The binder covered a largely hydrophobic surface on an ArsR family transcriptional regulator from Methanomicrobia, formed by helices together with a short strand and adjoining loops. The binder was a nanobody of 113 residues, and each round tested one replacement in the working design, meaning the best design found up to that point. All structures and binding outcomes described here were computational estimates, and none was measured.

The target sequence was: MEPSVKRTKIINDAADMVPLLQVFNSRLHSQVFDEVSAGWKTKEELDTITGKDTTKSLEALRQGGLVESRWRMPEPGQQPVLEYRTSYSEVRASFQCTMKEMSELIMISFSMDEGLRKLAEDIEAEVEKGNASLINLARVFERSPMFLKAIAKRSGRIAVKGQRLEIVRDRP

The starting nanobody sequence was: DVQLVESGGGLVQPGGSLRLSCAASESILDIAVLAWYRQGPGEQRELVAVIIRDFFAFYADSVKGRFTISRDNAKNMVYLLMSNLRPEDTAVYYCNRFQGTPWGQGTQVTVSS

In silico complex, binder last:
């Protein structure tokens, strides 16, 4: 048992599961997540432990808000390097959704095929026009509010703000 | 192409318990999402339980609190522990990758009324 300071992520909206579920998209992502849960690790250390290039895994974790980084104090004469650990040591999920909705969440989290990418772009375009309410968007796209929020979380370009979607303005 | 073979079904009385097993032909370490489905008489196959790696399990409302999905990656096994069984749980139960094909033969669970 490894001691750690508890840093709990609370999930009370099913769509907020998407960043966590994306971690489990591949065995490598899951291995990296496990390692950085145990303590601060550099990319080089993770590459050595896993025997693979962990760049994409760290990028996915960072984009999902699941890791934090800091500069490791270098030895004299060495270049500083980033090290990573989980932003949270514990997840507490308390939400209700149908099994059909859960199936959709898993599909969205593990897949971003051309159809889903197109749908995310179409949702973004509607929000840009001012059609930002989840209820109206649900009617336009004939999808549940939960589905739309999951797409937004998957895309990273659309924020969920209560019962509305908003474009993330700090991106190109 | 991982083959998944279900077993452990049988006839039980209401309130009884069964543990279904699913043996994989090769390693399941790289299979992120494994699931149990069931198909009752004259019904479509429905998702009953899902396990994502060793981290999350999700259940249909009709079985929540009574069924437990688990996986043993070292033994390449998936399990469904069913307790407090009811006549409506009567079905052929299948194990598969989430939305995977092909389907195995399944294992029959019959809960006598």
């Amino acid at each position: 048992m490894e001691p750690s300071v508890k840093r709990t992520k609370i999930i009370n909206d099913a769509a907020d599961m998407v960043p966590l579920l994306q971690v489990f998209n591949s065995r490598l992502h899951s291995q990296v997540f496990d390692e950085v849960s145990a303590g601060w690790k550099t990319k080089e250390e993770l590459d050595t432990i896993t025997g693979k290039d962990t760049t994409k895994s760290l990028e996915a974790l960072r984009q999902g808000g699941l890791v934090e980084s800091r500069w490791r104090m270098p030895e004299p004469g060495q270049q500083p390097v980033l090290e990573y650990r989980t932003s949270y040591s514990e997840v507490r999920a308390s939400f209700q959704c149908t099994m059909k909705e859960m199936s959709e969440l898993i599909m969205i989290s593990f897949s971003m095929d051309e159809g889903l990418r197109k749908l995310a772009e179409d949702i973004e375009a509607e929000v840009e026009k001012g059609n930002a309410s989840l209820i109206n968007l649900a009617r336009v796209f004939e999808r549940s509010p939960m589905f739309l929020k999951a797409i937004a979380k998957r895309s990273g370009r659309i924020a969920v703000k209560g019962q509305r979607l908003e474009i993330v303005r700090d991106r190109p | 192409d991982v083959q998944l073979v279900e077993s452990g079904g049988g006839l039980v009385q209401p309130g009884g318990s069964l543990r279904l097993s699913c043996a994989a032909s090769e390693s399941i370490l790289d299979i992120a999402v494994l699931a149990w489905y069931r198909q009752g008489p004259g019904e479509q196959r429905e998702l009953v339980a899902v396990i994502i790696r060793d981290f999350f399990a999700f259940y249909a409302d009709s079985v929540k609190g009574r069924f437990t999905i688990s996986r043993d990656n070292a033994k390449n096994m998936v399990y469904l522990l069913m307790s407090n069984l009811r006549p409506e749980d009567t079905a052929v139960y299948y194990c598969n990758r989430f939305q995977g094909t092909p389907w195995g033969q399944g294992t029959q669970v019959t809960v006598s009324s």

Residues were numbered sequentially along each chain, without an antibody numbering scheme. In the starting model, the nanobody's CDR1 loop met target Arg27, Ile106 and Phe110. CDR2 spread across a patch that included target Met17, Phe24, Met102 and Ile106, while CDR3 rested on target Ser103 and Ile106, and framework Leu47 touched target Met99.

In the first round, the Phe98→Tyr variant was predicted to bind far less avidly than the starting design. Phe98, in CDR3, had lain against target Ser103 and Ile106, whereas the tyrosine variant could not be placed reliably on the target. The site may have had neither room nor a partner for the added hydroxyl, and phenylalanine was retained.

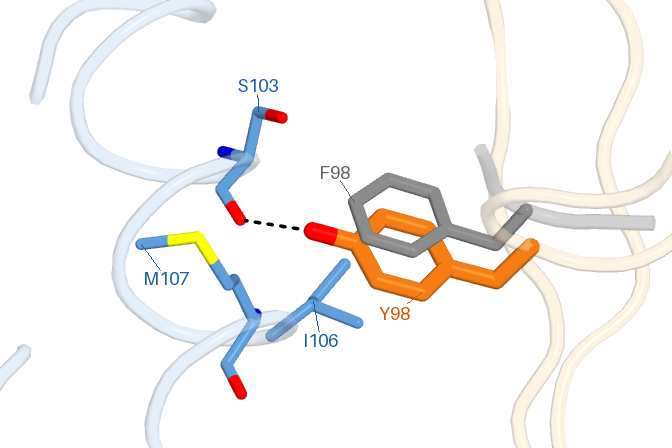
Phe98→Tyr is shown with target Ser103, Ile106 and Met107, with the old side chain in gray, the new one in orange and target residues in blue. These views use one predicted model apiece and draw its polar contacts as dashes; the discussion ignores those that don't recur across predictions.

With Asp54→Lys in place in CDR2, predicted binding was much stronger than for the working design. The aspartate had made no lasting contact, but the lysine formed a salt bridge with target Asp34, so reversing the charge plausibly turned repulsion into attraction. Binder Arg53 also gained hydrogen bonds to target Ser30 and the Asn25 backbone, and binder Ile52 reached target Leu21. Lys54 was carried forward.

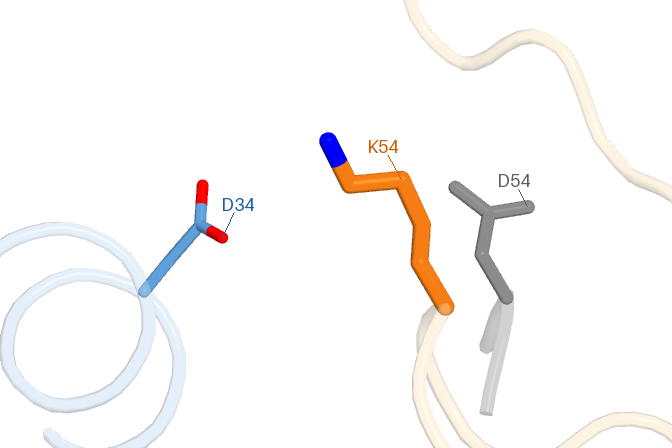
Asp54→Lys is shown with target Asp34.

The next replacement was Phe55→Arg in CDR2, and the computed outcome was a decline in binding. The ring had rested against target Phe24, Phe33 and Asp34. Arginine kept the Phe24 contact and formed a salt bridge with Asp34 but lost Phe33, while binder Arg53 released target Ser30. The new charge pair apparently did not repay these losses, and the replacement was dropped.

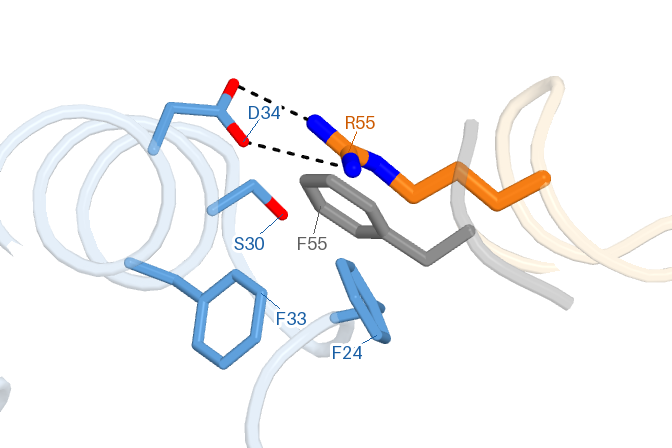
Phe55→Arg is shown with target Phe24, Ser30, Phe33 and Asp34.

The Arg53→Leu variant, also in CDR2, was predicted to bind much worse. Arginine had lain along target Phe24, Arg27 and Ser30, hydrogen bonding to Ser30 and to the backbone of Phe24 and Asn25. Leucine, whose side chain cannot donate hydrogen bonds, touched only Phe24, and the salt bridge from binder Lys54 disappeared as well. Arg53 thus seemed to anchor the surrounding loop, and it stayed.

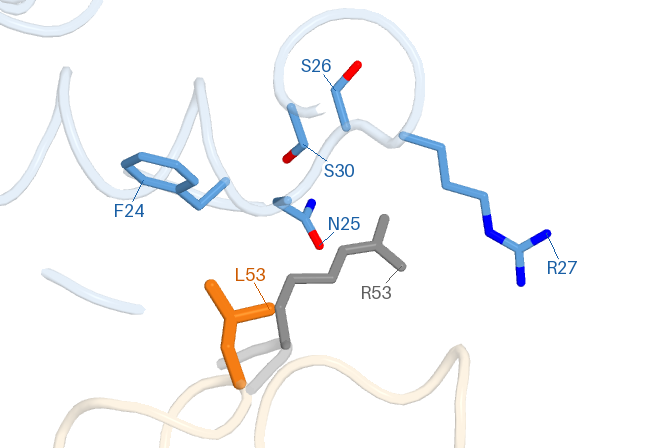
Arg53→Leu is shown with target Phe24, Asn25, Ser26, Arg27 and Ser30.

The Val50→Tyr variant's modelled engagement with the target faded sharply. Valine, at the start of CDR2, had touched target Ile106, and with tyrosine no dependable binding arrangement emerged. A large ring probably crowded a space suited to a small aliphatic side chain. The working design kept valine.

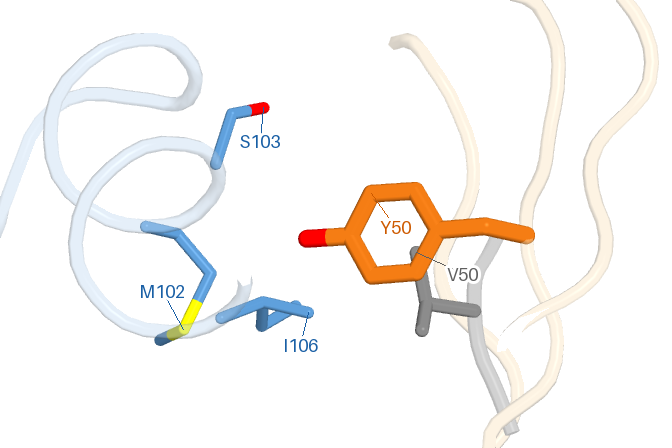
Val50→Tyr is shown with target Met102, Ser103 and Ile106.

With Asp30→Glu applied in CDR1, binding was expected to be roughly maintained. Both acids formed a salt bridge with target Arg27, and the longer glutamate also leaned against that residue. The shared charge pair seemed to matter more than the extra methylene group, and Asp30 remained.

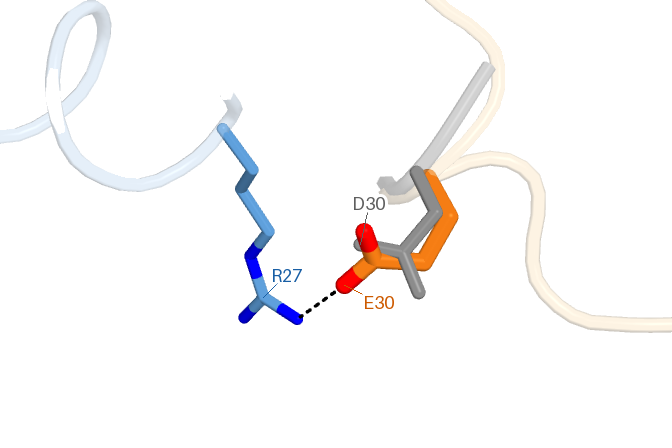
Asp30→Glu is shown with target Arg27.

In the seventh round, the Phe56→Tyr variant was predicted to bind far less avidly than the working design. This CDR2 ring left target Leu20, Leu21 and Phe24 for Met17 and Ala93. Nearby, binder Lys54 lost its salt bridge, and binder Arg53 its bond to the target Asn25 backbone. The hydroxyl may have been poorly accommodated among nonpolar side chains, unsettling the loop, and the variant was set aside.

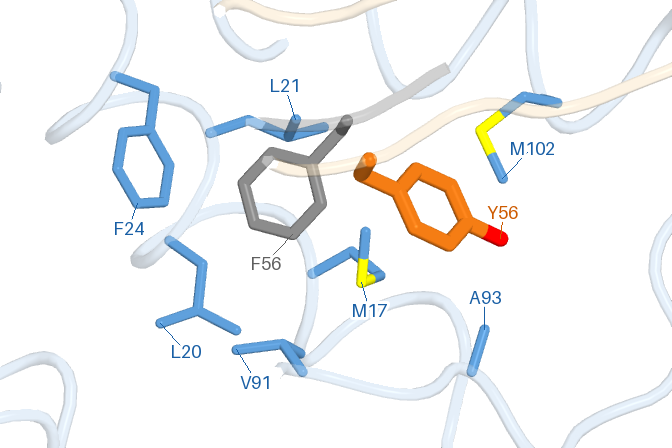
Phe56→Tyr is shown with target residues including Met17, Leu20, Leu21, Phe24 and Ala93.

With Phe58→Asn in place in CDR2, computed binding was much weaker. Phenylalanine had contacted target Met102, whereas asparagine touched Met99. Binder Val50 and Ile52 both came away from target Ile106, and Ile52 also left target Phe110. A small polar amide was presumably a poor substitute for a ring beside these methionines, and it was not adopted.

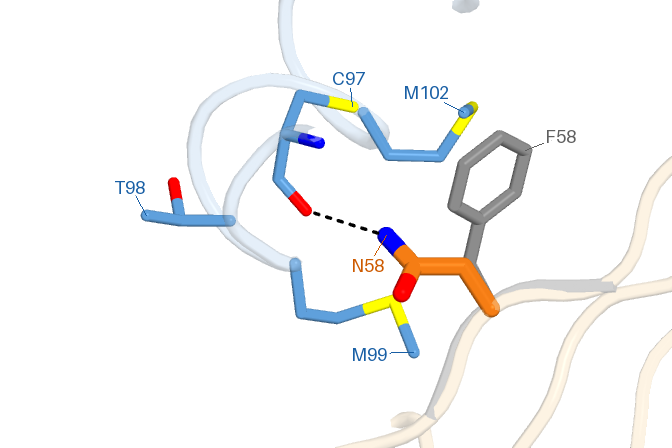
Phe58→Asn is shown with target Cys97, Thr98, Met99 and Met102, with the old binder laid onto the new pose.

The following round introduced Tyr59→Ser in CDR2, and the predicted outcome was a steep decline in binding. Both residues merely grazed target Met99, so the contacts did not explain the result. Tyrosine was retained.

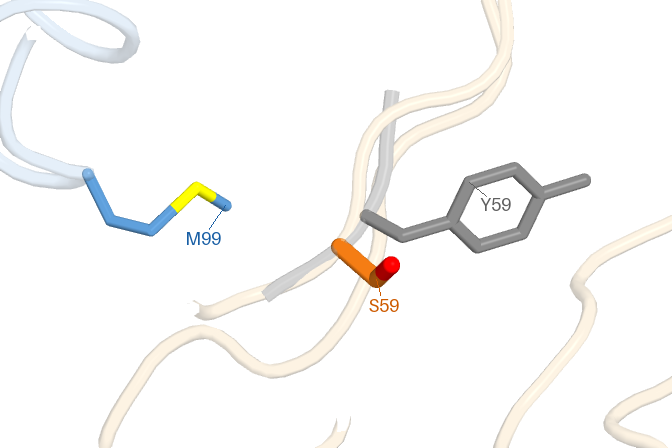
Tyr59→Ser is shown with target Met99.

The Phe98→Val variant bound much worse in the prediction. The CDR3 phenylalanine had covered target Ser103, Ile106 and Met107, but valine met target Phe110 in a shifted pose. Binder Ala32, Val33 and Leu47 lost their respective contacts with target Phe110, Ile106 and Met99. Valine was probably too small to hold the nanobody in its former position, and Phe98 stayed.

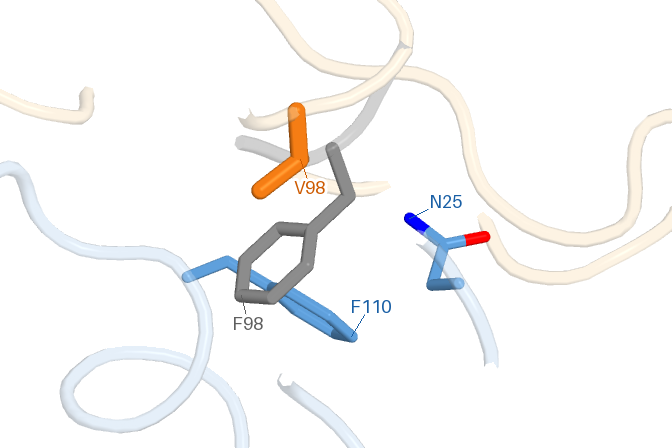
Phe98→Val is shown with target Asn25 and Phe110, with the old binder superimposed on the new pose.

The Tyr59→Trp variant's predicted engagement with the target weakened, and it was discarded. Tryptophan, like tyrosine, only brushed target Met99, again leaving no explanation in the contacts. Because the loss was smaller than with serine, an aromatic ring here may have helped to support the nanobody's own structure.

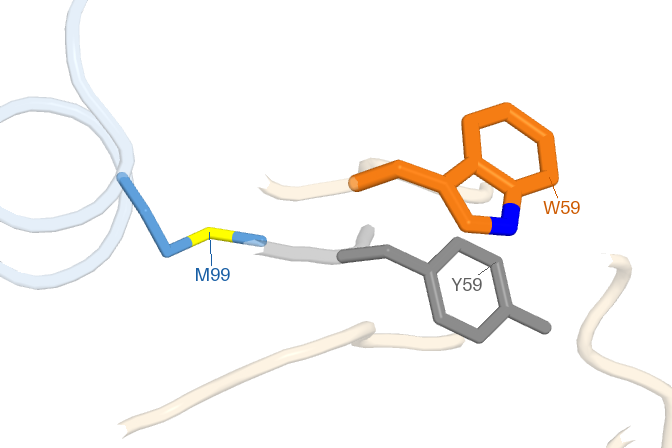
Tyr59→Trp is shown with target Met99.

With Phe55→Tyr applied, binding was predicted to be enhanced. The ring stayed against target Phe24 and Phe33, and the residue now formed a hydrogen bond with target Asp34. Unlike arginine, tyrosine seemed to satisfy the acid without giving up aromatic packing. Elsewhere, binder Ala32, Phe56 and Phe58 gained contact with target Asn25, Met17 and Ala93, respectively, although binder Val50 and Ile52 left target Ile106. Tyr55 joined Lys54 in the working design.

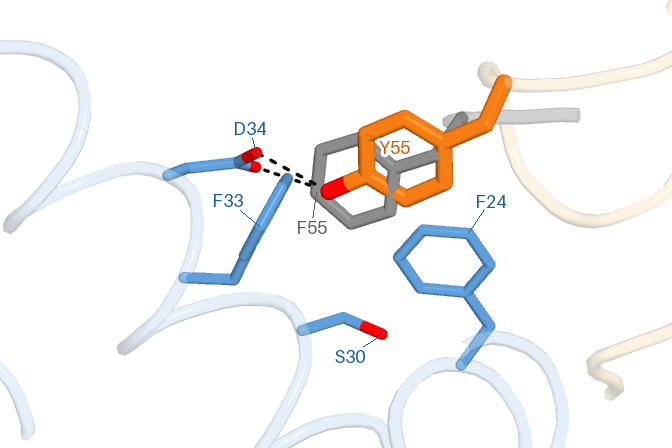
Phe55→Tyr is shown with target Phe24, Ser30, Phe33 and Asp34.

The Phe98→His variant was expected to bind far less avidly than this new working design. Histidine lay against target Asn25 instead of Ser103 and Ile106, and binder Phe58 lost target Met17 and Ala93. Taken with the tyrosine and valine results, this suggested that the site needed both the size and the nonpolar character of phenylalanine, which was kept.

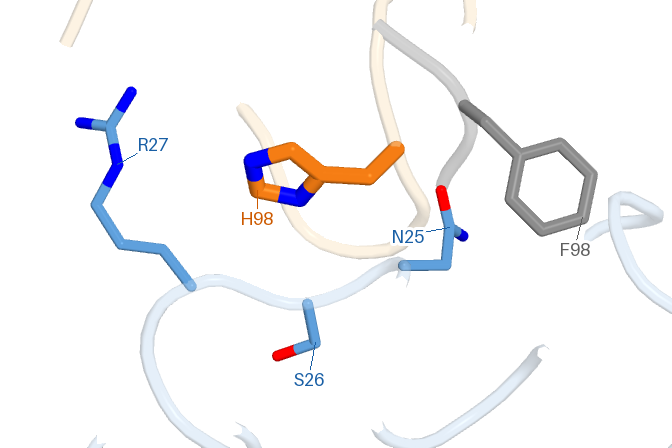
Phe98→His is shown with target Asn25, Ser26 and Arg27, with the old binder laid onto the new pose.

With Phe58→Met in place, modelled binding was much weaker than for the working design. The ring had by then spanned target Met17, Ala93, Phe95 and Met102, of which methionine reached only Met102. Binder Phe56 also lost target Phe24. Hydrophobicity alone therefore appeared insufficient without a broad aromatic face, and the replacement was rejected.

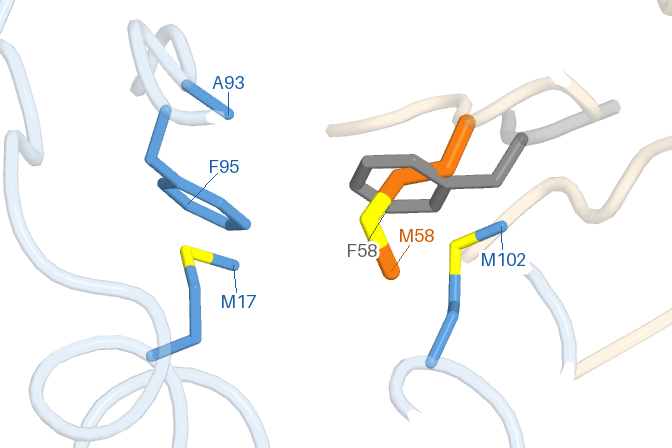
Phe58→Met is shown with target Met17, Ala93, Phe95 and Met102.

The next round brought Tyr55→Ile, and the computed outcome was a large decline in binding. Isoleucine still touched target Phe24 but lost Phe33 and the hydrogen bond to Asp34, while binder Arg53 lost its hold on target Asn25 and Arg27. The shorter, branched side chain probably could not span this partly aromatic, partly acidic site. Tyr55 remained.

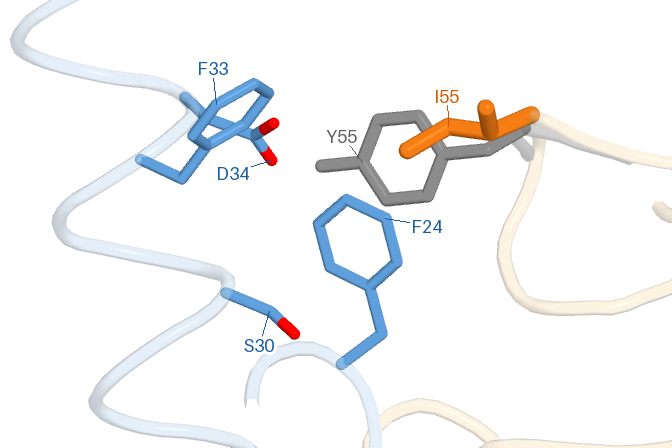
Tyr55→Ile is shown with target Phe24, Ser30, Phe33 and Asp34.

The Phe58→Tyr variant was predicted to bind the target better. Tyrosine preserved contact with target Ala93 and Met102, exchanged Met17 and Phe95 for Cys97 and Met99, and formed a hydrogen bond to the Cys97 backbone. Among other adjustments, binder Ile52 regained target Ile106 and binder Tyr55 bonded to the target Ser30 backbone, while binder Phe56 left target Phe24. The benefit plausibly came from adding a polar anchor while keeping the ring that asparagine and methionine lacked. Tyr58 was carried forward.

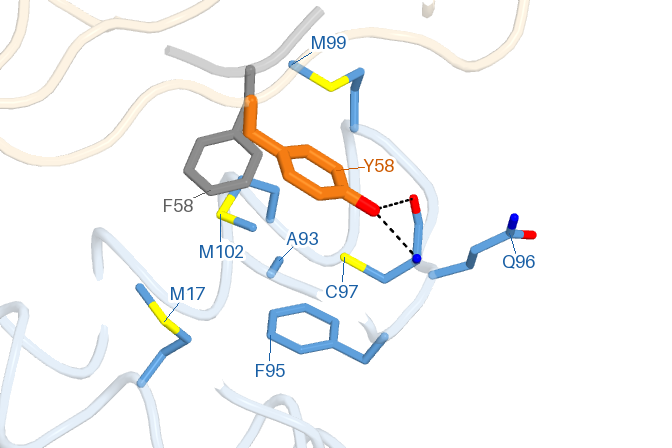
Phe58→Tyr is shown with target residues including Ala93, Phe95, Cys97, Met99 and Met102.

The Ala32→Val variant's predicted engagement with the target remained about steady. This CDR1 residue kept its contact with target Phe110 and added one with Asn25. However, binder Leu29 left target Arg27, and binder Arg53 lost its bond to the target Asn25 backbone. Gains and losses may have cancelled, and alanine was retained.

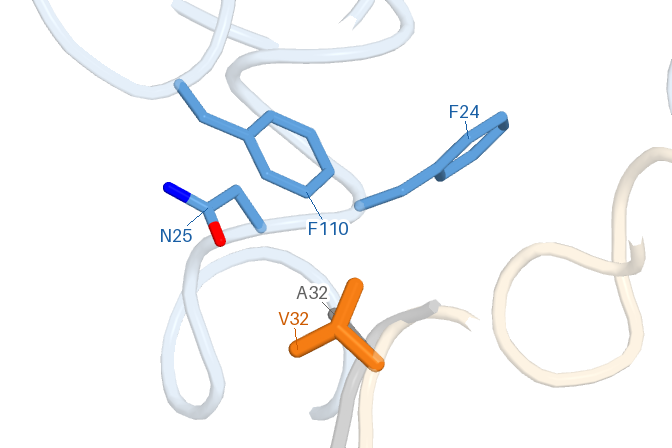
Ala32→Val is shown with target Phe24, Asn25 and Phe110.

The best design overall combined Asp54→Lys, Phe55→Tyr and Phe58→Tyr, all in CDR2. It was predicted to bind far better than the starting nanobody, and its interface was modelled with confidence.

Its sequence was: DVQLVESGGGLVQPGGSLRLSCAASESILDIAVLAWYRQGPGEQRELVAVIIRKYFAYYADSVKGRFTISRDNAKNMVYLLMSNLRPEDTAVYYCNRFQGTPWGQGTQVTVSS

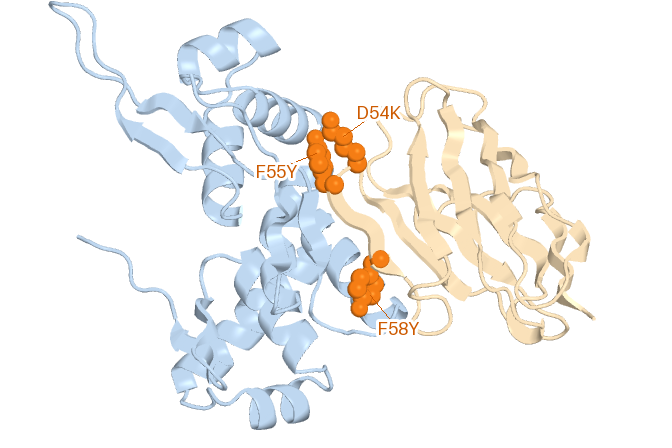
The whole final complex is shown with the target in pale blue, the binder in pale orange and the side chains that differ from the start as orange spheres.

Taken together, the predictions favored an interface carried mainly by CDR2, with aromatic rings on the hydrophobic surface and polar groups where the target offered a partner. They favored arginine at binder position 53, bonding to target Ser30 and the Phe24 and Asn25 backbone, and lysine at position 54, opposite target Asp34. Tyrosine was preferred at binder positions 55 and 58, where it kept ring packing while bonding to target Asp34 and the Cys97 backbone, respectively. Phenylalanine was preferred at binder position 56 and at position 98, where it seated CDR3 against target Ser103 and Ile106. CDR1 was more tolerant of the conservative changes tried, accepting either acid at position 30 and alanine or valine at position 32.

The predictions disfavored removing the ring at binder positions 55, 58 or 98, adding a hydroxyl at 56 or 98, and placing histidine at 98, leucine at 53 or a bulky ring at 50. They also favored keeping binder Tyr59, despite its marginal contact with the target. The same replacement of phenylalanine by tyrosine thus improved predicted binding where the new side chain found a hydrogen-bond partner, and greatly weakened it where none was seen.